# Mutating a nanobody against an ASCH domain-containing protein

The target was an ASCH domain-containing protein from Candidatus Yanofskybacteria, possibly just one domain of it: MKRLNFVDEALIPIILGKKRITIRKYREGSHDVTFAQILRAEFPCGLGLLIRVTNTPDKTPLKMLSQDTLERDGYANHEEALADLKNFYPYLTMESDVIAISFEPLGYSISFEDQPLIDARDVAFPAW

The starting nanobody, numbered sequentially rather than by an antibody scheme: EVQLVESGGGLVQAGGSLRLSCVASGIDISDLELAWYRQPPGNERDWVATIYGSDRYYADSVKGRFTVSRDNAKNTLYLQMNSLEPEDTATYYCWDLDNLIWGQGTLVTVSS

All structures and binding effects described here were predicted, not measured.

## Asp98 to Thr

The first design changed the nanobody's Asp98 to Thr. This CDR3 aspartate had formed a salt bridge with the target's Arg27.

The prediction was essentially unchanged, so the starting design remained the reference, the best design so far. The nanobody shifted, and Thr98 settled against the target's Ala120 and Phe125. That packing may have offset the lost charge pair.

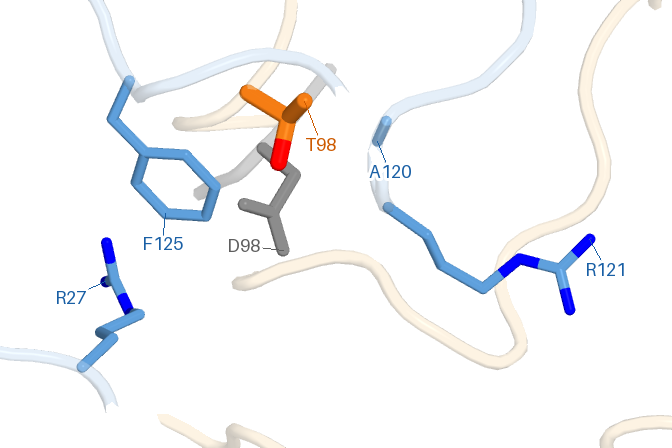
Asp98 to Thr, with the old side chain in gray, the new one in orange and the target's Arg27, Ala120, Arg121 and Phe125 in blue. Throughout, dashed lines are the polar contacts of just the one model drawn; the text counts only contacts that most of the models share.

## Tyr57 to Glu and Ile101 to Leu

Tyr57 in CDR2, which lay against the target's Tyr91, became Glu. Ile101 in CDR3, which had no consistent target contact, became Leu.

The pair was computed to be unfavorable and was dropped. No reliable binding position emerged. Trading an aromatic ring for a carboxylate beside Tyr91 was a plausible cause, although neither mutation was tested alone.

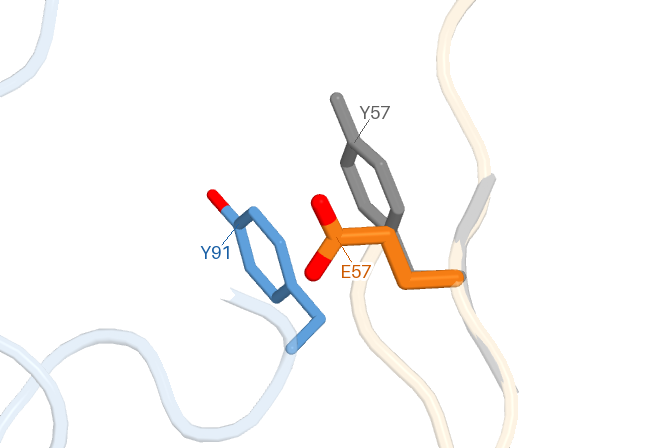
Tyr57 to Glu, laid onto the reference pose beside the target's Tyr91.

## Glu33 to Ile and Tyr57 to Phe

This design combined Glu33 to Ile in CDR1 with Tyr57 to Phe in CDR2. Glu33 had formed salt bridges with the target's Lys25 and Arg27, rested against its Tyr89 and hydrogen-bonded to its Tyr91, the ring that Tyr57 also touched.

The modelled interface deteriorated sharply, and the reference stood. The nanobody could no longer be placed with confidence. Isoleucine's side chain can neither pair with a charge nor accept a hydrogen bond, making it a likelier culprit than the missing hydroxyl at position 57.

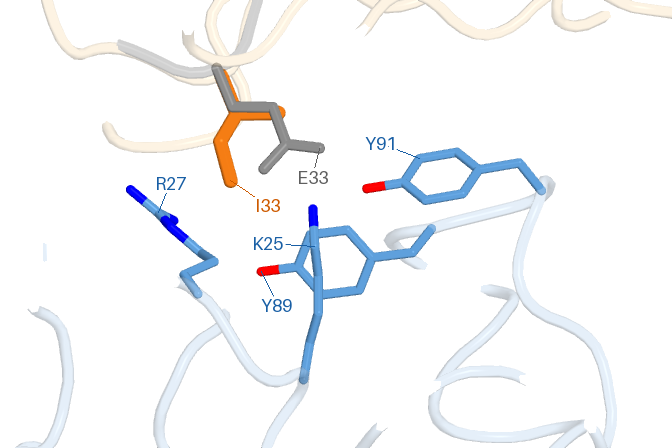
Glu33 to Ile, laid onto the reference pose with the target's Lys25, Arg27, Tyr89 and Tyr91.

## Glu33 to Asp and Trp95 to Phe

Here Glu33, the nanobody's partner for the target's Lys25, Arg27, Tyr89 and Tyr91, became Asp. In CDR3, Trp95, which touched the target's Phe125, became Phe.

The design came out far behind in the prediction and was discarded. Its binding position was uncertain. Both mutations kept the chemical class but shrank the side chain, so lost reach at either site may have been responsible.

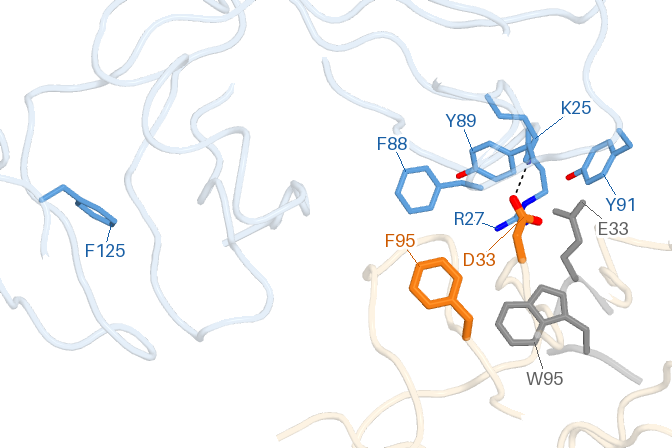
Glu33 to Asp and Trp95 to Phe, with the target's Lys25, Arg27, Phe88, Tyr89, Tyr91 and Phe125.

## Leu32 to Asp

A single mutation, Leu32 to Asp, altered a CDR1 residue that made no lasting contact with the target.

The modelled interface improved, and this design became the reference. The pose shifted, but Asp32 had no steady partner either, so its contacts did not explain the gain. It may have reshaped the loop or added useful negative charge in the neighborhood of the target's Lys25 and Arg27.

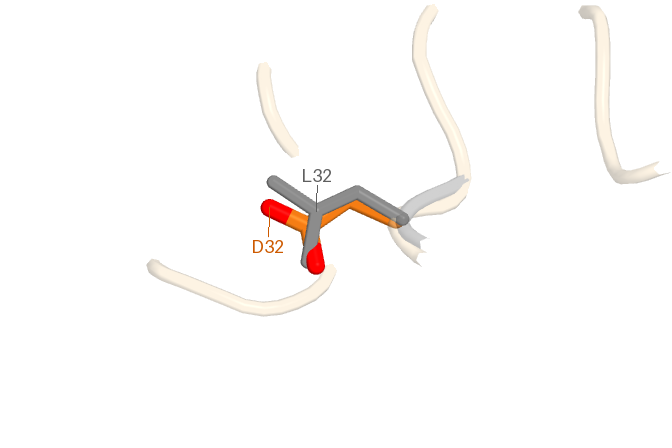
Leu32 to Asp, with the old binder laid onto the new pose and no target residue near enough to draw.

## Asn99 to Ser and Leu100 to Asn

Two CDR3 neighbors changed together, Asn99 to Ser and Leu100 to Asn. Asn99 had only grazed the target's Asn5, while Leu100 had nestled against its Asn5, Phe6, Val7 and Pro44.

The design came out about level in the prediction and was not adopted. In a shifted pose, neither new residue held a target contact, and the nanobody's Asp98 lost a backbone hydrogen bond to Asn5. Gains elsewhere may have compensated: the nanobody's Asp31 formed a salt bridge with the target's Arg121, and its Trp95 met the target's Phe88.

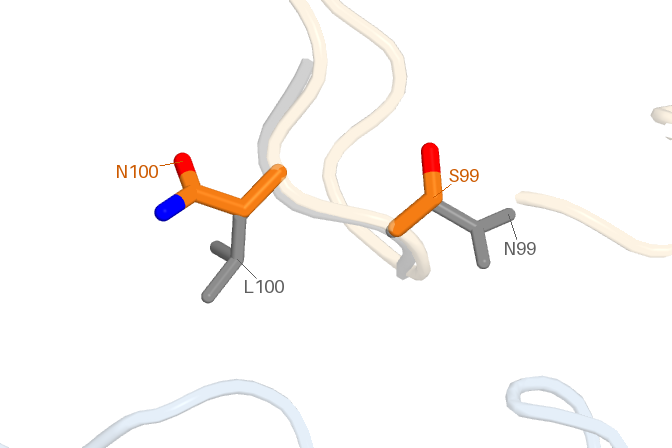
Asn99 to Ser and Leu100 to Asn, with the old binder laid onto the new pose and no target residue near enough to draw.

## Tyr52 to Arg and Tyr57 to Arg

Two CDR2 tyrosines became Arg. Tyr52 had leaned on the target's Arg27, and Tyr57 on its Tyr91.

This was computed to be strongly unfavorable, and neither mutation was kept. There was no dependable pose to inspect. An arginine at position 52 would probably be repelled by Arg27, though the change at position 57 could also have contributed.

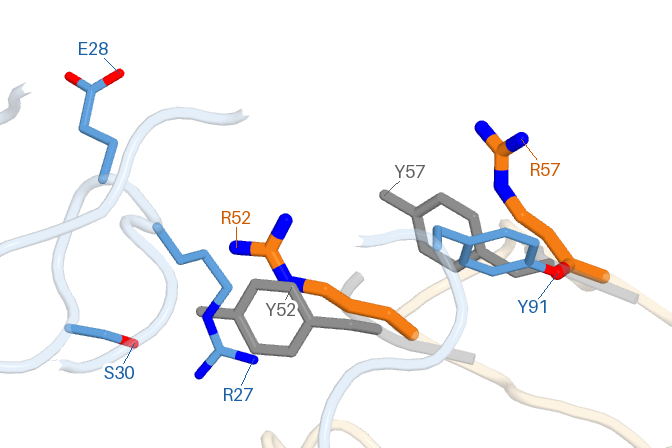
Tyr52 to Arg and Tyr57 to Arg, with the target's Arg27, Glu28, Ser30 and Tyr91.

## Tyr57 to Lys and Asp98 to Gln

The nanobody's Tyr57, next to the target's Tyr91, became Lys, and its Asp98 became Gln. In the reference, Asp98 made a salt bridge to the target's Arg27 and a backbone hydrogen bond to its Asn5.

The prediction put this design far behind the reference, which stayed in place. No convincing arrangement of the complex was found. The mutations removed an aromatic ring and an acid while adding positive charge, probably a poor combination for a site offering tyrosines and basic residues.

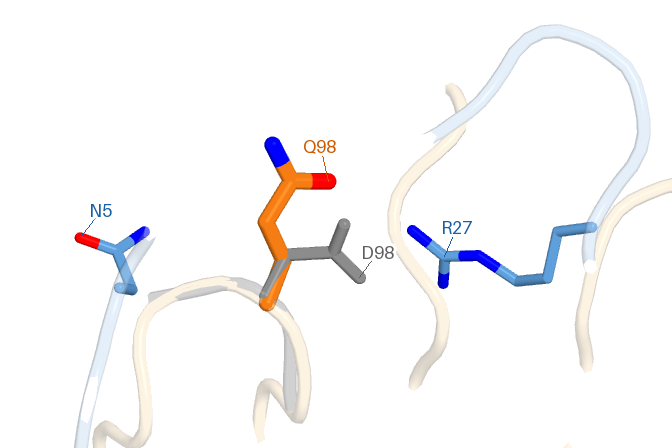
Asp98 to Gln, laid onto the reference pose with the target's Asn5 and Arg27.

## Tyr57 to Leu and Leu97 to Arg

Next came Tyr57 to Leu in CDR2 with Leu97 to Arg in CDR3. Tyr57 had touched the target's Tyr91, and Leu97 had sat against its Phe88 and Tyr89.

The modelled interface deteriorated, and the pair was set aside. Leu57 still reached Tyr91, and Arg97 kept both aromatic contacts while adding a hydrogen bond to Tyr89. The nanobody's Trp95 and Leu100 also gained contact with Phe88. However, Arg97 brought positive charge close to the target's Arg27, and that repulsion may have outweighed the extra contacts.

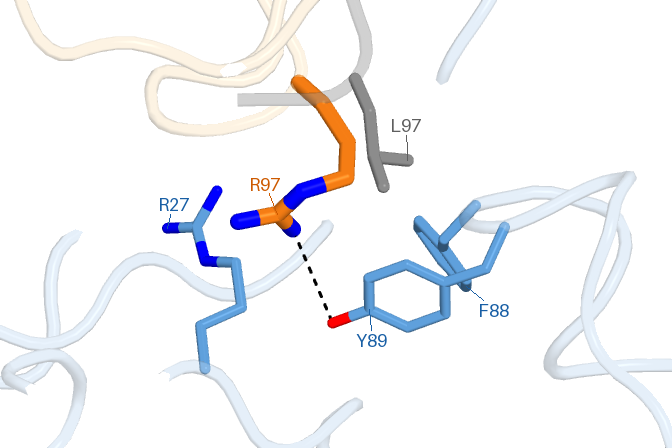
Leu97 to Arg, with the target's Arg27, Phe88 and Tyr89.

## Asn99 to Lys

Asn99, the CDR3 residue that brushed the target's Asn5, was changed to Lys.

The mutation was computed to be unfavorable, leaving the reference as it was. The pose moved, and Lys99 found no regular partner. Losing so faint a contact did little to explain the result.

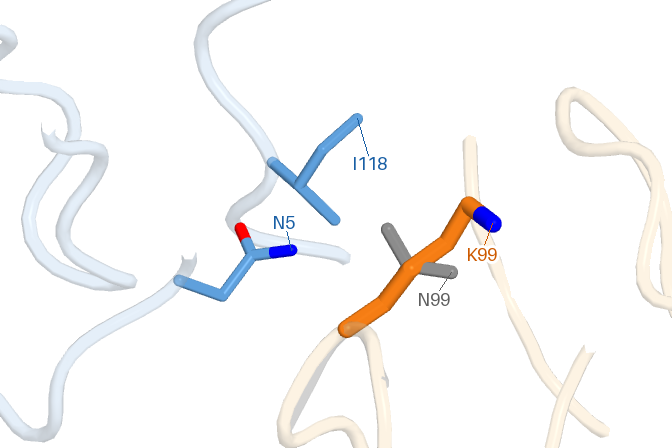
Asn99 to Lys, with the old binder laid onto the new pose and the target's Asn5 and Ile118 shown.

## Tyr52 to Asp and Leu97 to Val

In CDR2, Tyr52, which lay against the target's Arg27, became Asp. In CDR3, Leu97, which touched the target's Phe88 and Tyr89, became Val.

This design came out ahead in the prediction and became the reference, with Asp32 carried along. Asp52 stayed against Arg27 and formed salt bridges with both it and the target's Lys25, while Val97 preserved the aromatic contacts. The nanobody's Trp95 and Leu100 also reached Phe88, and its Asn99 hydrogen-bonded to the target's Asn5. Charge pairing was an attractive explanation, but the smaller valine may also have helped CDR3 settle, and the two effects were not separated.

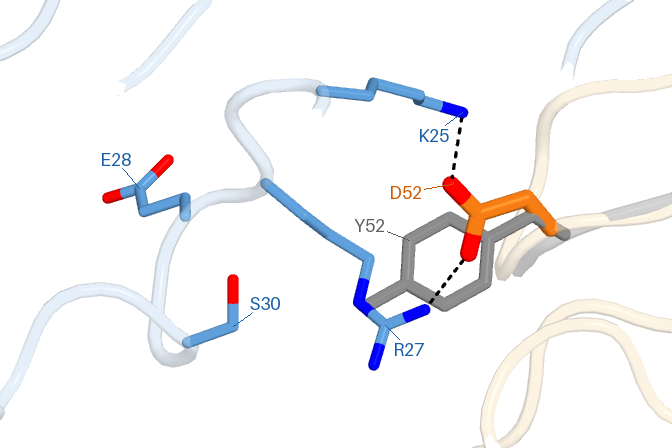
Tyr52 to Asp, with the target's Lys25, Arg27, Glu28 and Ser30.

## Asp98 to Tyr

The nanobody's Asp98, still linked to the target's Arg27 by a salt bridge and to its Asn5 by a backbone hydrogen bond, became Tyr.

The modelled interface deteriorated greatly, and the mutation was rejected. In a shifted pose, Tyr98 hydrogen-bonded to Arg27 and lay against it and the target's Phe125. The nanobody's Asp31 gained a salt bridge to Arg27, and its Leu100 met the target's Pro126. Meanwhile, its Trp95 and Val97 left the target's Phe88, and its Asn99 lost the bond to Asn5. The bulky ring seemed to have drawn CDR3 out of a better fit.

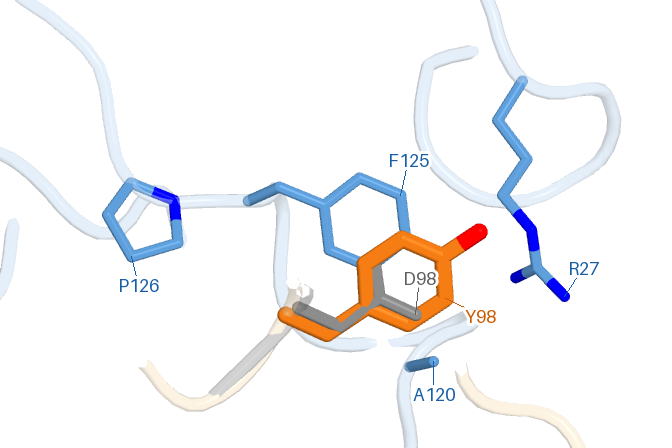
Asp98 to Tyr, with the old binder laid onto the new pose and the target's Arg27, Ala120, Phe125 and Pro126 shown.

## Val97 to Trp and Asp98 to Trp

Both Val97 and Asp98 in CDR3 became Trp. Val97 had rested on the target's Phe88 and Tyr89, and Asp98 had engaged its Asn5 and Arg27.

The result fell far behind in the prediction and went no further. The nanobody had no well-defined position on the target. Adjacent tryptophans may have been too large for this space, and neither could replace the salt bridge.

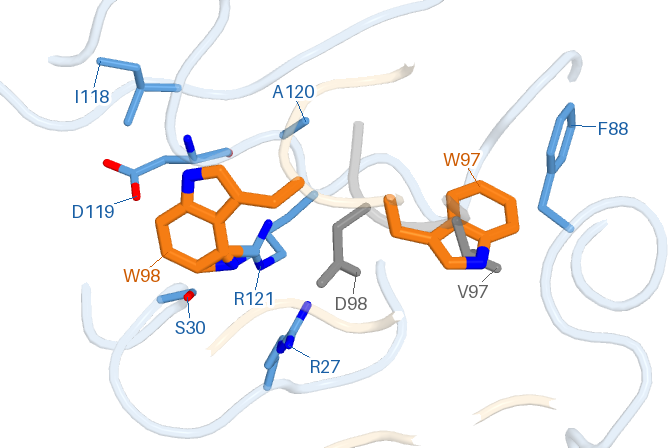
Val97 to Trp and Asp98 to Trp, with target residues including Arg27, Ser30, Phe88 and Ile118 through Arg121.

## Tyr57 to Trp and Asn99 to Lys

This design paired Tyr57 to Trp in CDR2 with Asn99 to Lys in CDR3. Tyr57 had contacted the target's Tyr91, and Asn99 had hydrogen-bonded to its Asn5.

The combination was computed to be favorable, and both mutations entered the reference. Trp57 stayed on Tyr91, while Lys99 only skimmed the target's Asn5 and Pro44. Since Asn99 to Lys alone had been unfavorable, the broader ring at position 57 was the likelier source of the gain. That earlier test used a different reference, however, so the inference remained tentative.

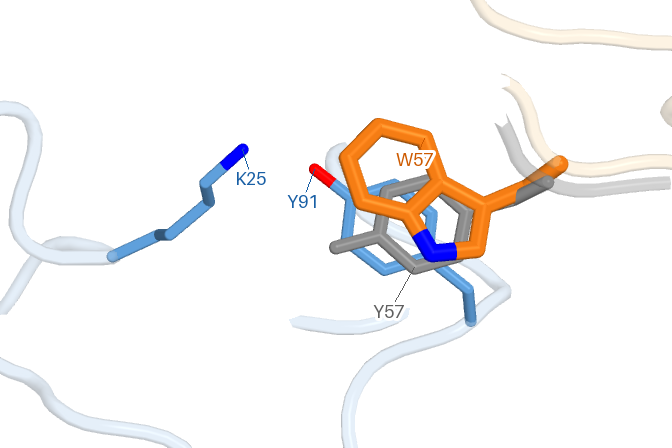
Tyr57 to Trp, with the target's Lys25 and Tyr91.

## Asp98 to Asn

Asp98 to Asn swapped the CDR3 acid for an amide of similar size. The aspartate had held a salt bridge to the target's Arg27 and a backbone hydrogen bond to its Asn5.

The design came out behind in the prediction, so Asp98 was retained. Asn98 made only glancing contact with the target's Asn5, Arg27, Val123, Phe125 and Pro126. This suggested that the charge mattered in this reference, although Thr had been tolerated in the starting design, where it found other packing.

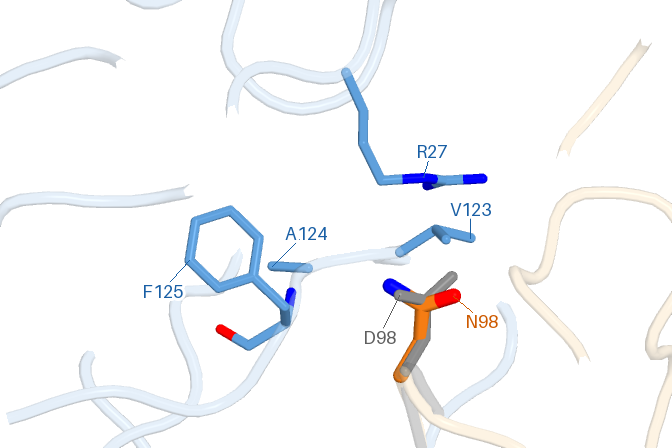
Asp98 to Asn, with the target's Arg27, Val123, Ala124 and Phe125.

## Asp31 to Leu

In CDR1, Asp31, which made a backbone hydrogen bond to the target's Arg27, became Leu.

The modelled interface held about steady, and the reference was kept. Leu31 made the same bond, probably because a backbone interaction depends little on the side chain.

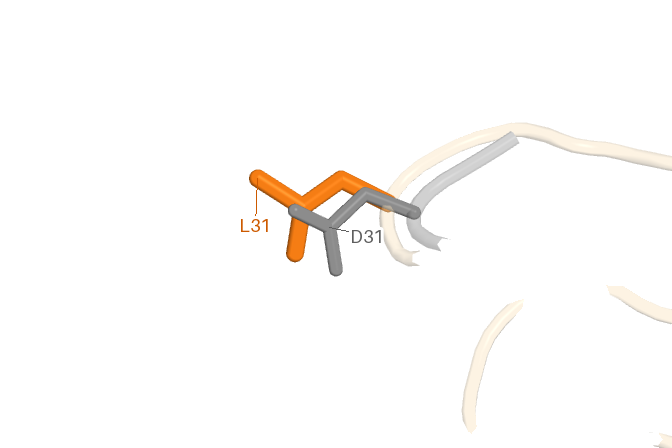
Asp31 to Leu, with no target residue near enough to draw.

## The final design

The best design carried Leu32 to Asp, Tyr52 to Asp, Tyr57 to Trp, Leu97 to Val and Asn99 to Lys. It came out far ahead of the start in the prediction, with a confidently modelled interface.

Its sequence: EVQLVESGGGLVQAGGSLRLSCVASGIDISDDELAWYRQPPGNERDWVATIDGSDRWYADSVKGRFTVSRDNAKNTLYLQMNSLEPEDTATYYCWDVDKLIWGQGTLVTVSS

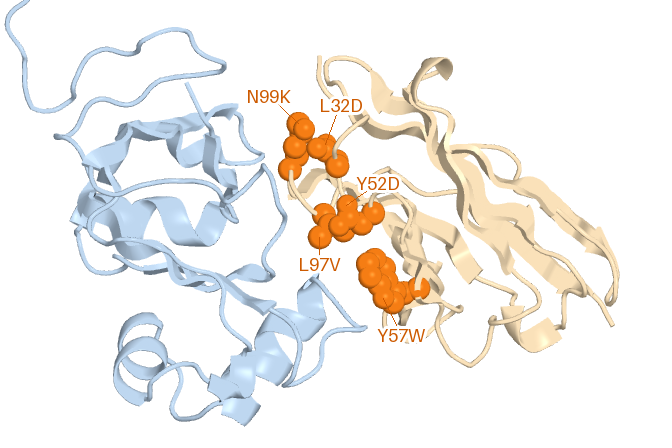
The whole final complex, with the target in pale blue, the nanobody in pale orange and the side chains that differ from the start as orange spheres.

## What this target wants from a binder

The predictions favored acidic side chains facing the target's strand residues Lys25 and Arg27. In the final nanobody, Glu33 paired with Lys25, Asp98 with Arg27, and Asp52 with both. Glu33 also touched the target's Tyr89 and hydrogen-bonded to its Tyr91, while backbone hydrogen bonds linked the nanobody's Asp31 and Asp98 to the target's Arg27 and Asn5, respectively. Asp was favored over Leu at nanobody position 32 despite having no steady contact.

They also favored aromatic and other largely nonpolar side chains along the target's stretch from Phe88 to Tyr91. The nanobody's Thr50, Trp57 and framework Trp47 gathered around Tyr91, with Trp47 also covering the target's Pro90. In CDR3, Trp95, Val97 and Leu100 met Phe88, with Val97 extending to the target's Tyr89 and Leu100 to its Phe6 and Val7. A large aromatic at position 57 and a compact hydrophobic residue at 97 appeared to suit best, though neither was tested alone.

The predictions argued against positive charge at nanobody positions 52 and 97 near the target's Arg27, charged residues at 57, and replacing Glu33, all on evidence from paired mutations. Single mutations gave a more direct warning at position 98: once Asp52 and Val97 were in place, a neutral amide weakened predicted binding, and a bulky ring weakened it greatly.